Q: How does a binder grip a helical surface where greasy side chains lie among charged ones? The target is a hemerythrin-like domain-containing protein from Halieaceae, and the binder is a nanobody, numbered sequentially rather than by an antibody scheme.

Target: MSIARGTATVNGTAVRPSSSQLIWQETQHQRLFELLDALAGEAELGEVLTELHRYAEEHFALEEAYMEALAFPERAPHCRAHEKFRAQLAEIDASNISDSAVREMTAMFLREWLTRHIYGIDKTLEAFILASDLK

Starting binder: QVQLVESGGGLVRTGGSLRLSCAASGSLSGFYLMKWYRQAPGLQREWIATIVSAENALYASSVEGRFTGSRENEETVYLYLNNLEPEDTAVYYCEVDQVSDPDDYWGQGTQVTVSS

Computed backbone of the complex, before any changes:
């Protein structure tokens, strides 16, 4: 599957450009974006938030485990970025985010965060893992 | 580098109102959120509001309906505190949360004291 110069197609469906060569990382990134799209839409809020918390924690915990096992040099600032996202979800939990305009704006912020995190500092972690024996 | 200055705190009686303001300056770039926190003596810092747009904000349940946040411009936000109670006594802090920066930027805080 090529993602560099054009639209990749699987079963006739266009796909989001790859975020990682690590299958687990790519899959988890895609799911997180889908949940943020659902947050912006009409999906049942409680269900979306439950899944978002579960998937975000699973994703961050796995990355953090790799960073620990490999003594990743940039572990501390990377973990702080994860903590900032966890804090955003906790603030959403502590609020009444039922208004559609607020849901949409909140999802926009989180999507921007996720994009910058994934195509930024996650790329450094990806490269470090791919160079290791723990793939 | 971002600098934040909170103001508008003071002493008010139960049921009173205050307007807090936060002015941000420095190297603000990209997408960022301005947030309000408070810290009462002996307690952990508590999130109270996130300004998500000019007219929309998230509020902690403890202040919803009494506090209103707004944004005057890119660099200035307000927090209107209404129907204040003694339990609202705290130092109120403004924070800028920049998407790509793992570090947080905080102001010095402004004291709100609510007397019986």
């Amino acid at each position: 599957m090529s993602i560099a110069r054009g639209t990749a197609t699987v079963n006739g469906t266009a796909v989001r450009p790859s975020s990682s060569q690590l299958i687990w990382q790519e899959t988890q990134h895609q799911r997180l974006f889908e949940l943020l799209d659902a947050l912006a839409g009409e999906a049942e809020l409680g269900e979306v938030l439950t899944e978002l918390h579960r998937y975000a924690e699973e994703h961050f915990a796995l990355e953090e485990a790799y960073m620990e096992a490999l003594a990743f040099p940039e572990r501390a600032p990377h973990c702080r970025a994860h903590e900032k996202f966890r804090a955003q979800l906790a603030e959403i939990d502590a609020s009444n985010i039922s208004d559609s305009a607020v849901r949409e704006m909140t999802a926009m912020f989180l999507r921007e965060w996720l994009t910058r995190h994934i195509y930024g500092i996650d790329k450094t972690l990806e490269a470090f893992i791919l160079a290791s024996d723990l793939k | 580098q971002v600098q934040l200055v909170e103001s508008g705190g003071g002493l008010v009686r139960t049921g009173g109102s205050l307007r807090l303001s936060c002015a941000a300056s420095g190297s603000l770039s990209g997408f960022y959120l301005m947030k309000w926190y408070r810290q009462a003596p002996g307690l952990q810092r508590e999130w109270i509001a996130t300004i998500v747009s000019a007219e929309n904000a998230l509020y902690a349940s403890s202040v919803e309906g009494r506090f209103t946040g707004s944004r005057e411009n890119e660099e200035t936000v307000y927090l209107y505190l209404n129907n204040l109670e003694p339990e609202d006594t705290a130092v109120y802090y403004c924070e800028v949360d920049q998407v790509s920066d793992p570090d947080d930027y905080w102001g010095q805080g402004t004291q709100v004291t609510v007397s019986s």

A: It must cover nonpolar surface while finding partners for any charges it buries. Every structure and outcome here comes from computation, with no laboratory measurement behind it.

Q: Is the first trial, L33G in CDR1, likely to make the binder stickier?

A: No, likely far less sticky. L33 rests against target F109, and with glycine the binder cannot be placed reliably. Losing that hydrophobic cover, or loosening the loop, may be responsible.

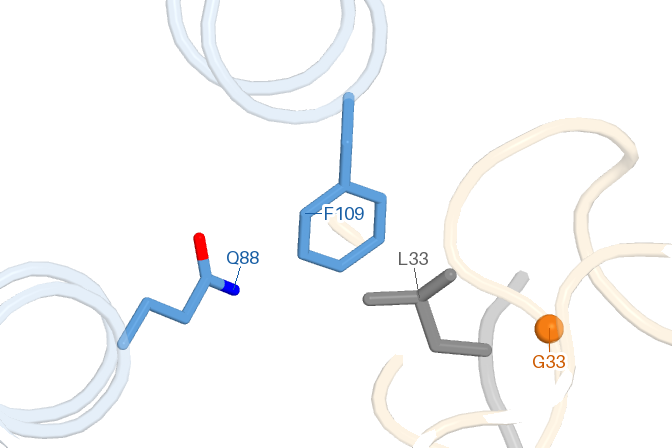
Binder replacement L33G, old side chain gray and new residue orange, with target Q88 and F109 in blue. Dashes in these pictures mark polar contacts in a single prediction; the text counts only contacts that most of the models share.

Q: Is binding preserved with L58P in CDR2?

A: No, predicted binding is sharply reduced. L58 lies against target S95, I97 and V102, whereas the variant has no dependable placement. Proline probably sacrifices leucine's reach and may distort the backbone.

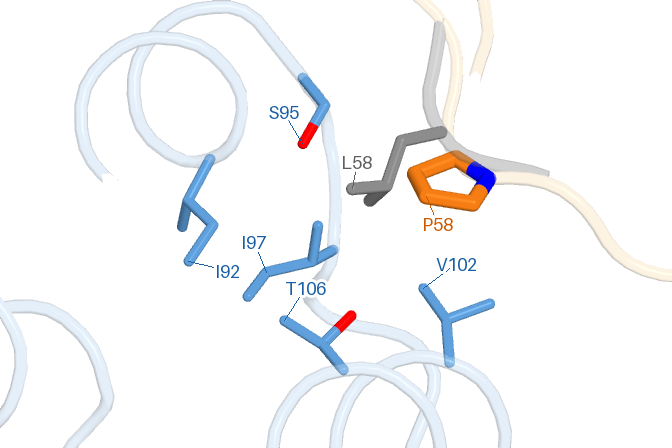
L58P, with target I92, S95, I97 and V102.

Q: Predict the consequence of N56Y with D104G for target engagement.

A: Probably stronger engagement, making this the running best. In CDR2, N56 only grazes target A101 and V102, while tyrosine settles against both. CDR3 position 104 skims target K84 either way. The added nonpolar contact could explain the gain, though neither replacement is tested alone.

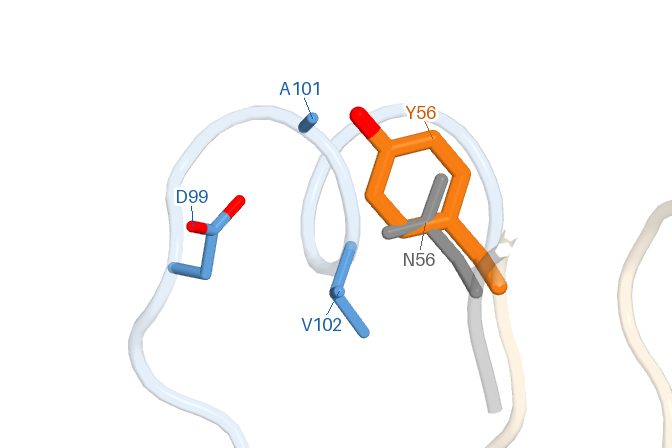
N56Y, with target D99, A101 and V102.

Q: Does the variant with K35H and G104E gain or lose affinity?

A: It is predicted to lose a great deal, and its placement becomes uncertain. K35 in CDR1 hydrogen-bonds to target Q88 and forms a salt bridge with target E91, while G104 contributes little contact. Shorter, mostly neutral histidine probably cannot fill lysine's role, but the glutamate may also hurt.

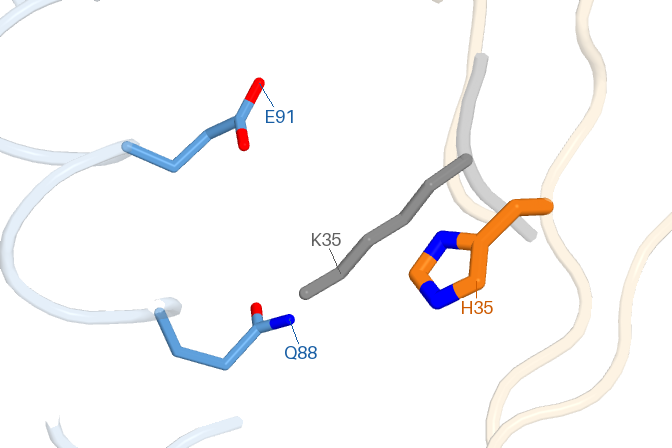
K35H, with target Q88 and E91.

Q: Would ordering F31L with P102I give me a better binder?

A: No, a worse one is predicted. In CDR1, leucine meets target F109 and E112 as phenylalanine does. In CDR3, P102 brushes target P77, A81 and K84, while isoleucine makes a backbone hydrogen bond to K84. Other contacts appear too, so the contacts don't explain the loss.

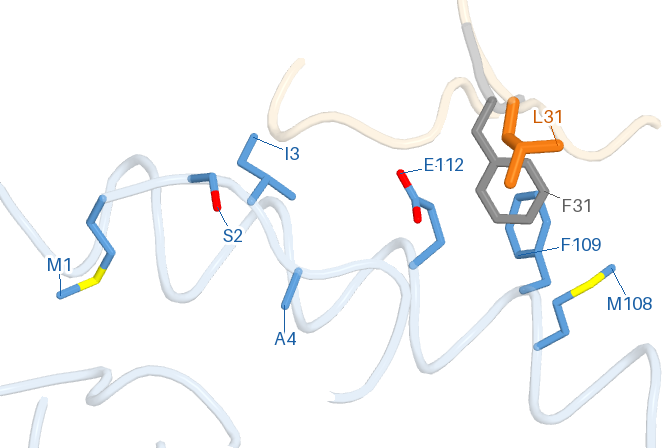
F31L, with target M108, F109 and E112.

Q: Does T50V with Y56M leave affinity intact?

A: No, predicted affinity drops steeply. In CDR2, T50 sits at the edge of target E91, and Y56 covers target A101 and V102. The variant yields no trustworthy complex, so either replacement could be responsible.

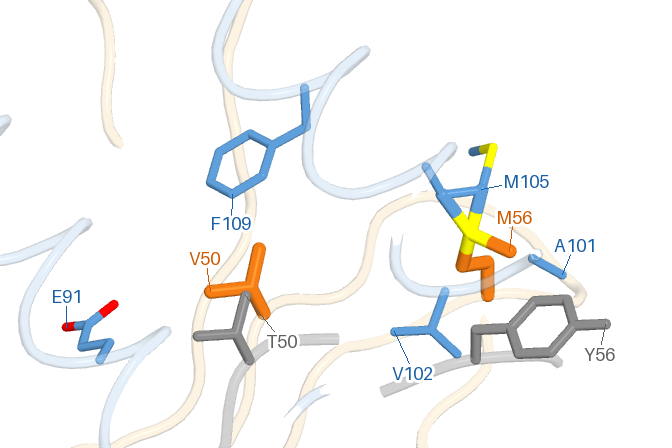
T50V and Y56M, with target E91, A101 and V102.

Q: Is Y32I with P102D likely to make the binder stickier?

A: No, likely much less sticky, with no reliable bound arrangement. Y32 in CDR1 has no consistent target contact, and P102 only skirts target P77, A81 and K84. Such faint contacts don't account for the loss; altered loop shape might.

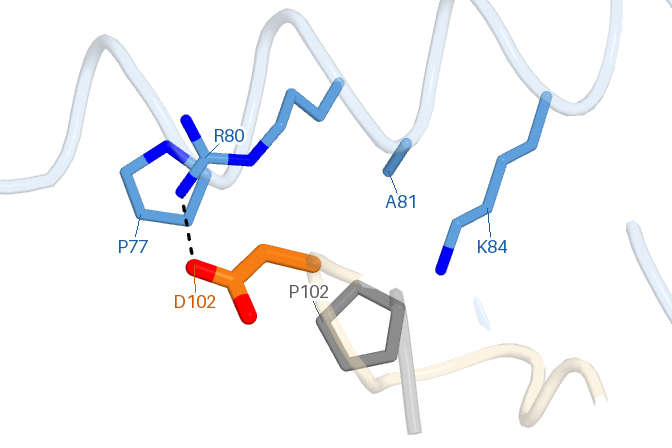
P102D, with target P77, R80, A81 and K84.

Q: Is binding preserved when F31L comes with L33I?

A: No, modelled binding is reduced. Both positions still touch target F109, and position 31 still meets target E112. Side-chain shape may matter here: F31L now features in two losses, though never alone.

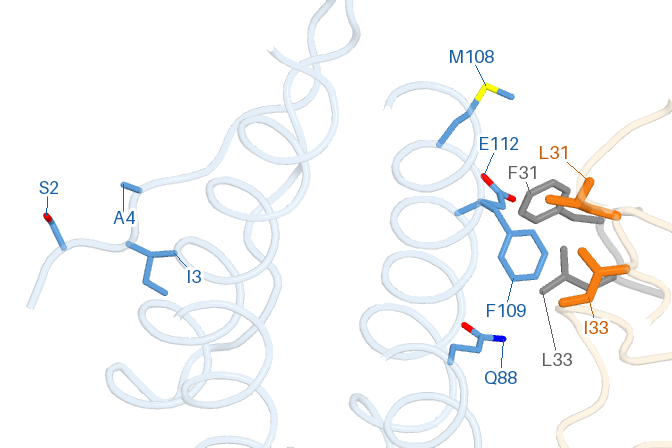
F31L and L33I, with target M108, F109 and E112.

Q: What would Y56K do to target engagement?

A: Probably strengthen it, and the running best now carries K56 and G104. Tyrosine leans on target A101 and V102. Lysine keeps the V102 contact and adds a salt bridge to target D99. It seems to suit this boundary, offering a hydrocarbon stem to the valine and a positive tip to the aspartate.

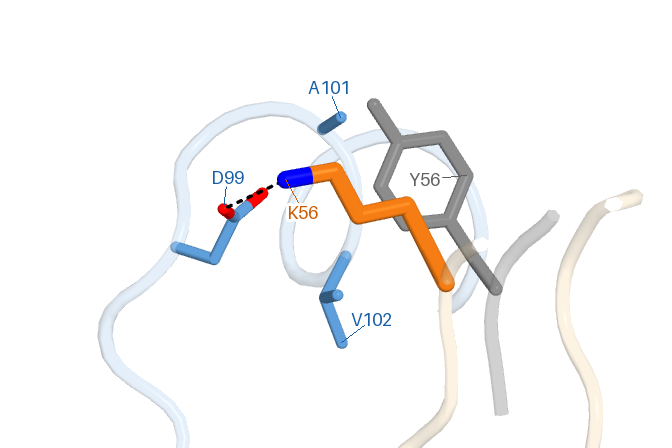
Y56K, with target D99, A101 and V102.

Q: Tell me whether V99Y in CDR3 gains or loses affinity.

A: Neither; predicted affinity is about the same, so valine stays. It nestles among target F109, E112, W113 and R116. Tyrosine keeps the latter two and hydrogen-bonds to target H117, while binder F31 and V52 shed some contacts. Gains and losses apparently cancel.

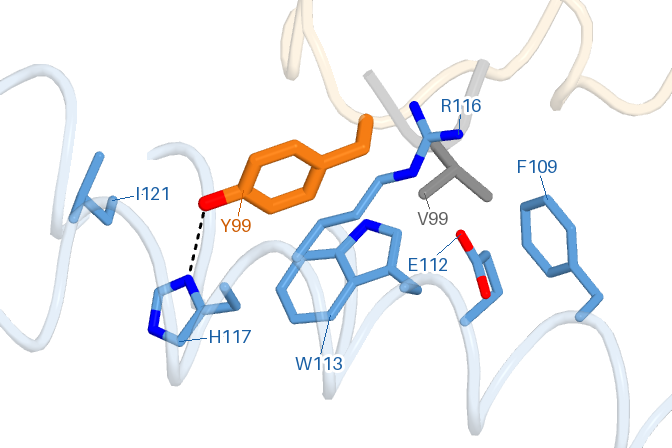
V99Y, with target F109, E112, W113, R116 and H117.

Q: Would D97V with S100W, both in CDR3, give me a better binder?

A: No, a far worse one is expected. D97 forms a salt bridge with target K84, hydrogen-bonds to target Q88 and touches target F109. Valine loses both polar links. Tryptophan reaches target R116 more fully than serine does, but that plausibly cannot repay the loss.

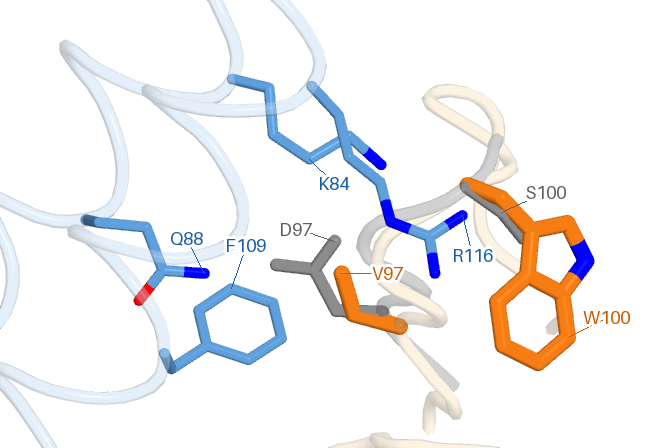
D97V and S100W, with target K84, Q88, F109 and R116.

Q: Does G104S leave affinity intact?

A: Yes, computed affinity is essentially intact, and glycine is retained. Either residue hardly reaches target K84. Binder D103 gains a backbone hydrogen bond to that lysine, while binder F31 and D97 lose some packing.

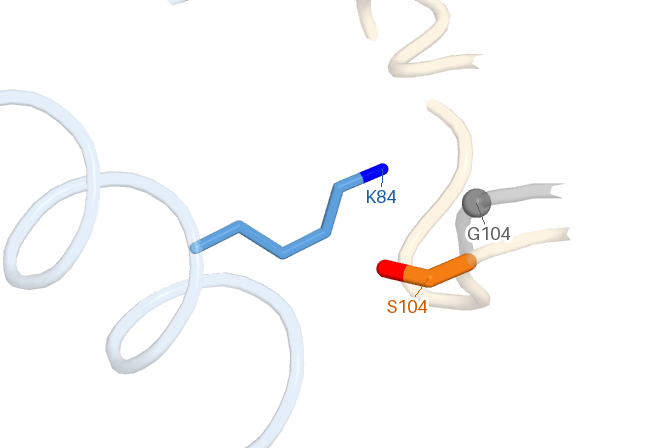
G104S, with target K84.

Q: Is V52S with V99L likely to make the binder stickier?

A: No, likely less sticky. V52 in CDR2 contacts target V102 and M105, whereas serine meets target F109 instead. Leucine at 99 gives up F109, and binder K56 loses its salt bridge to target D99. The pair may shift how the binder sits.

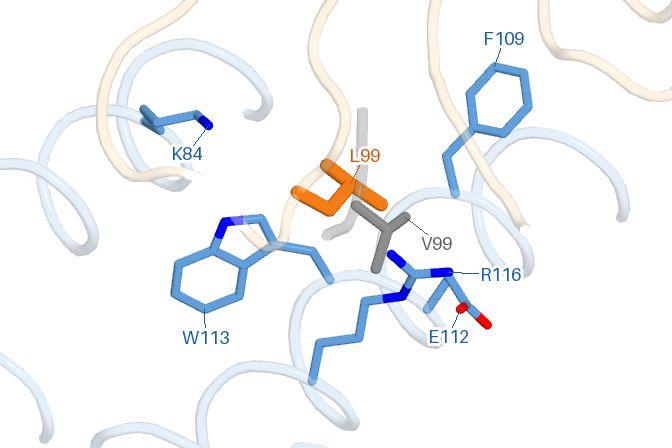
V99L, with target F109, E112, W113 and R116.

Q: Is binding preserved in the trial of L58D with D103N?

A: No, it is predicted to fall greatly, leaving no credible placement. L58 fits among target I92, S95, I97 and V102, and D103 in CDR3 forms a salt bridge with target R80. Putting charge in a greasy patch and neutralizing half an ion pair could both be costly.

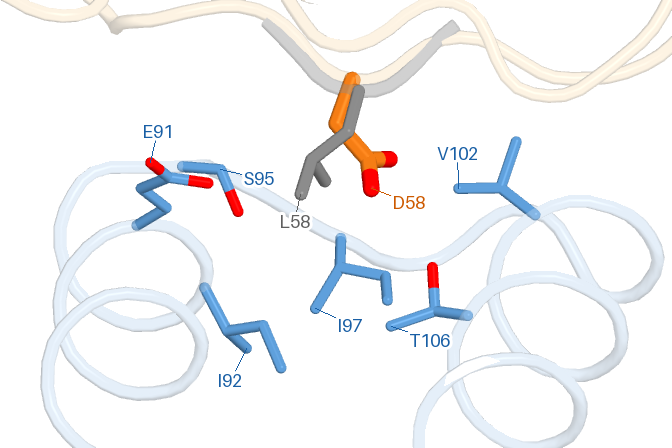
L58D laid onto the earlier design's pose, with target I92, S95, I97 and V102.

Q: Predict the consequence of V52F with P102I.

A: Probably stronger engagement, and both are kept. Phenylalanine retains valine's contacts with target V102 and M105 and extends to T106. Where proline touches target A81, isoleucine spans P77, R80 and A81. Broader coverage may explain the gain, but the credit can't be divided, and P102I also appears in a losing pair with F31L.

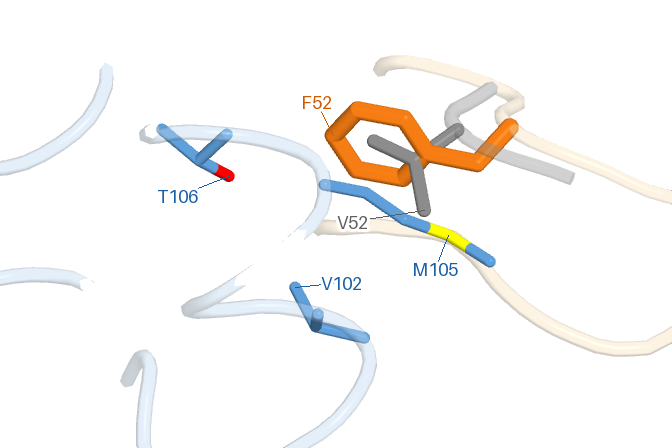
V52F, with target V102, M105 and T106.

Q: Which design is best overall?

A: That one, which differs from the start by V52F, N56K, P102I and D104G. It is predicted to bind far better than the starting design, with a confidently modelled interface.

Final binder: QVQLVESGGGLVRTGGSLRLSCAASGSLSGFYLMKWYRQAPGLQREWIATIFSAEKALYASSVEGRFTGSRENEETVYLYLNNLEPEDTAVYYCEVDQVSDIDGYWGQGTQVTVSS

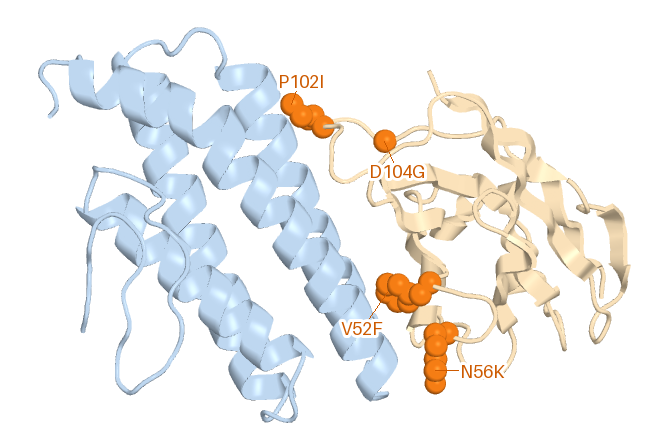
The final complex, with the target pale blue, the binder pale orange and side chains that differ from the start as orange spheres.

Q: What does this target want from a binder?

A: The predictions favor hydrophobic cover bordered by matched charges. Binder F31, L33 and V99 surround target F109, while F52 and L58 cover the patch around target V102, and I102 lies near target P77. Positive K35 and K56 answer target E91 and D99, and negative D97 and D103 answer target K84 and R80. Framework Y37, W47 and S61 add contacts, though no trial varies them.

Serine at binder position 104 and tyrosine at 99 appear tolerated. The predictions argue against stripping the side chain from 33 or putting proline at 58. Less certainly, because the evidence comes from paired replacements, they disfavor leucine at 31, serine at 52, an acid at 58, and removing the charges at 35, 97 or 103.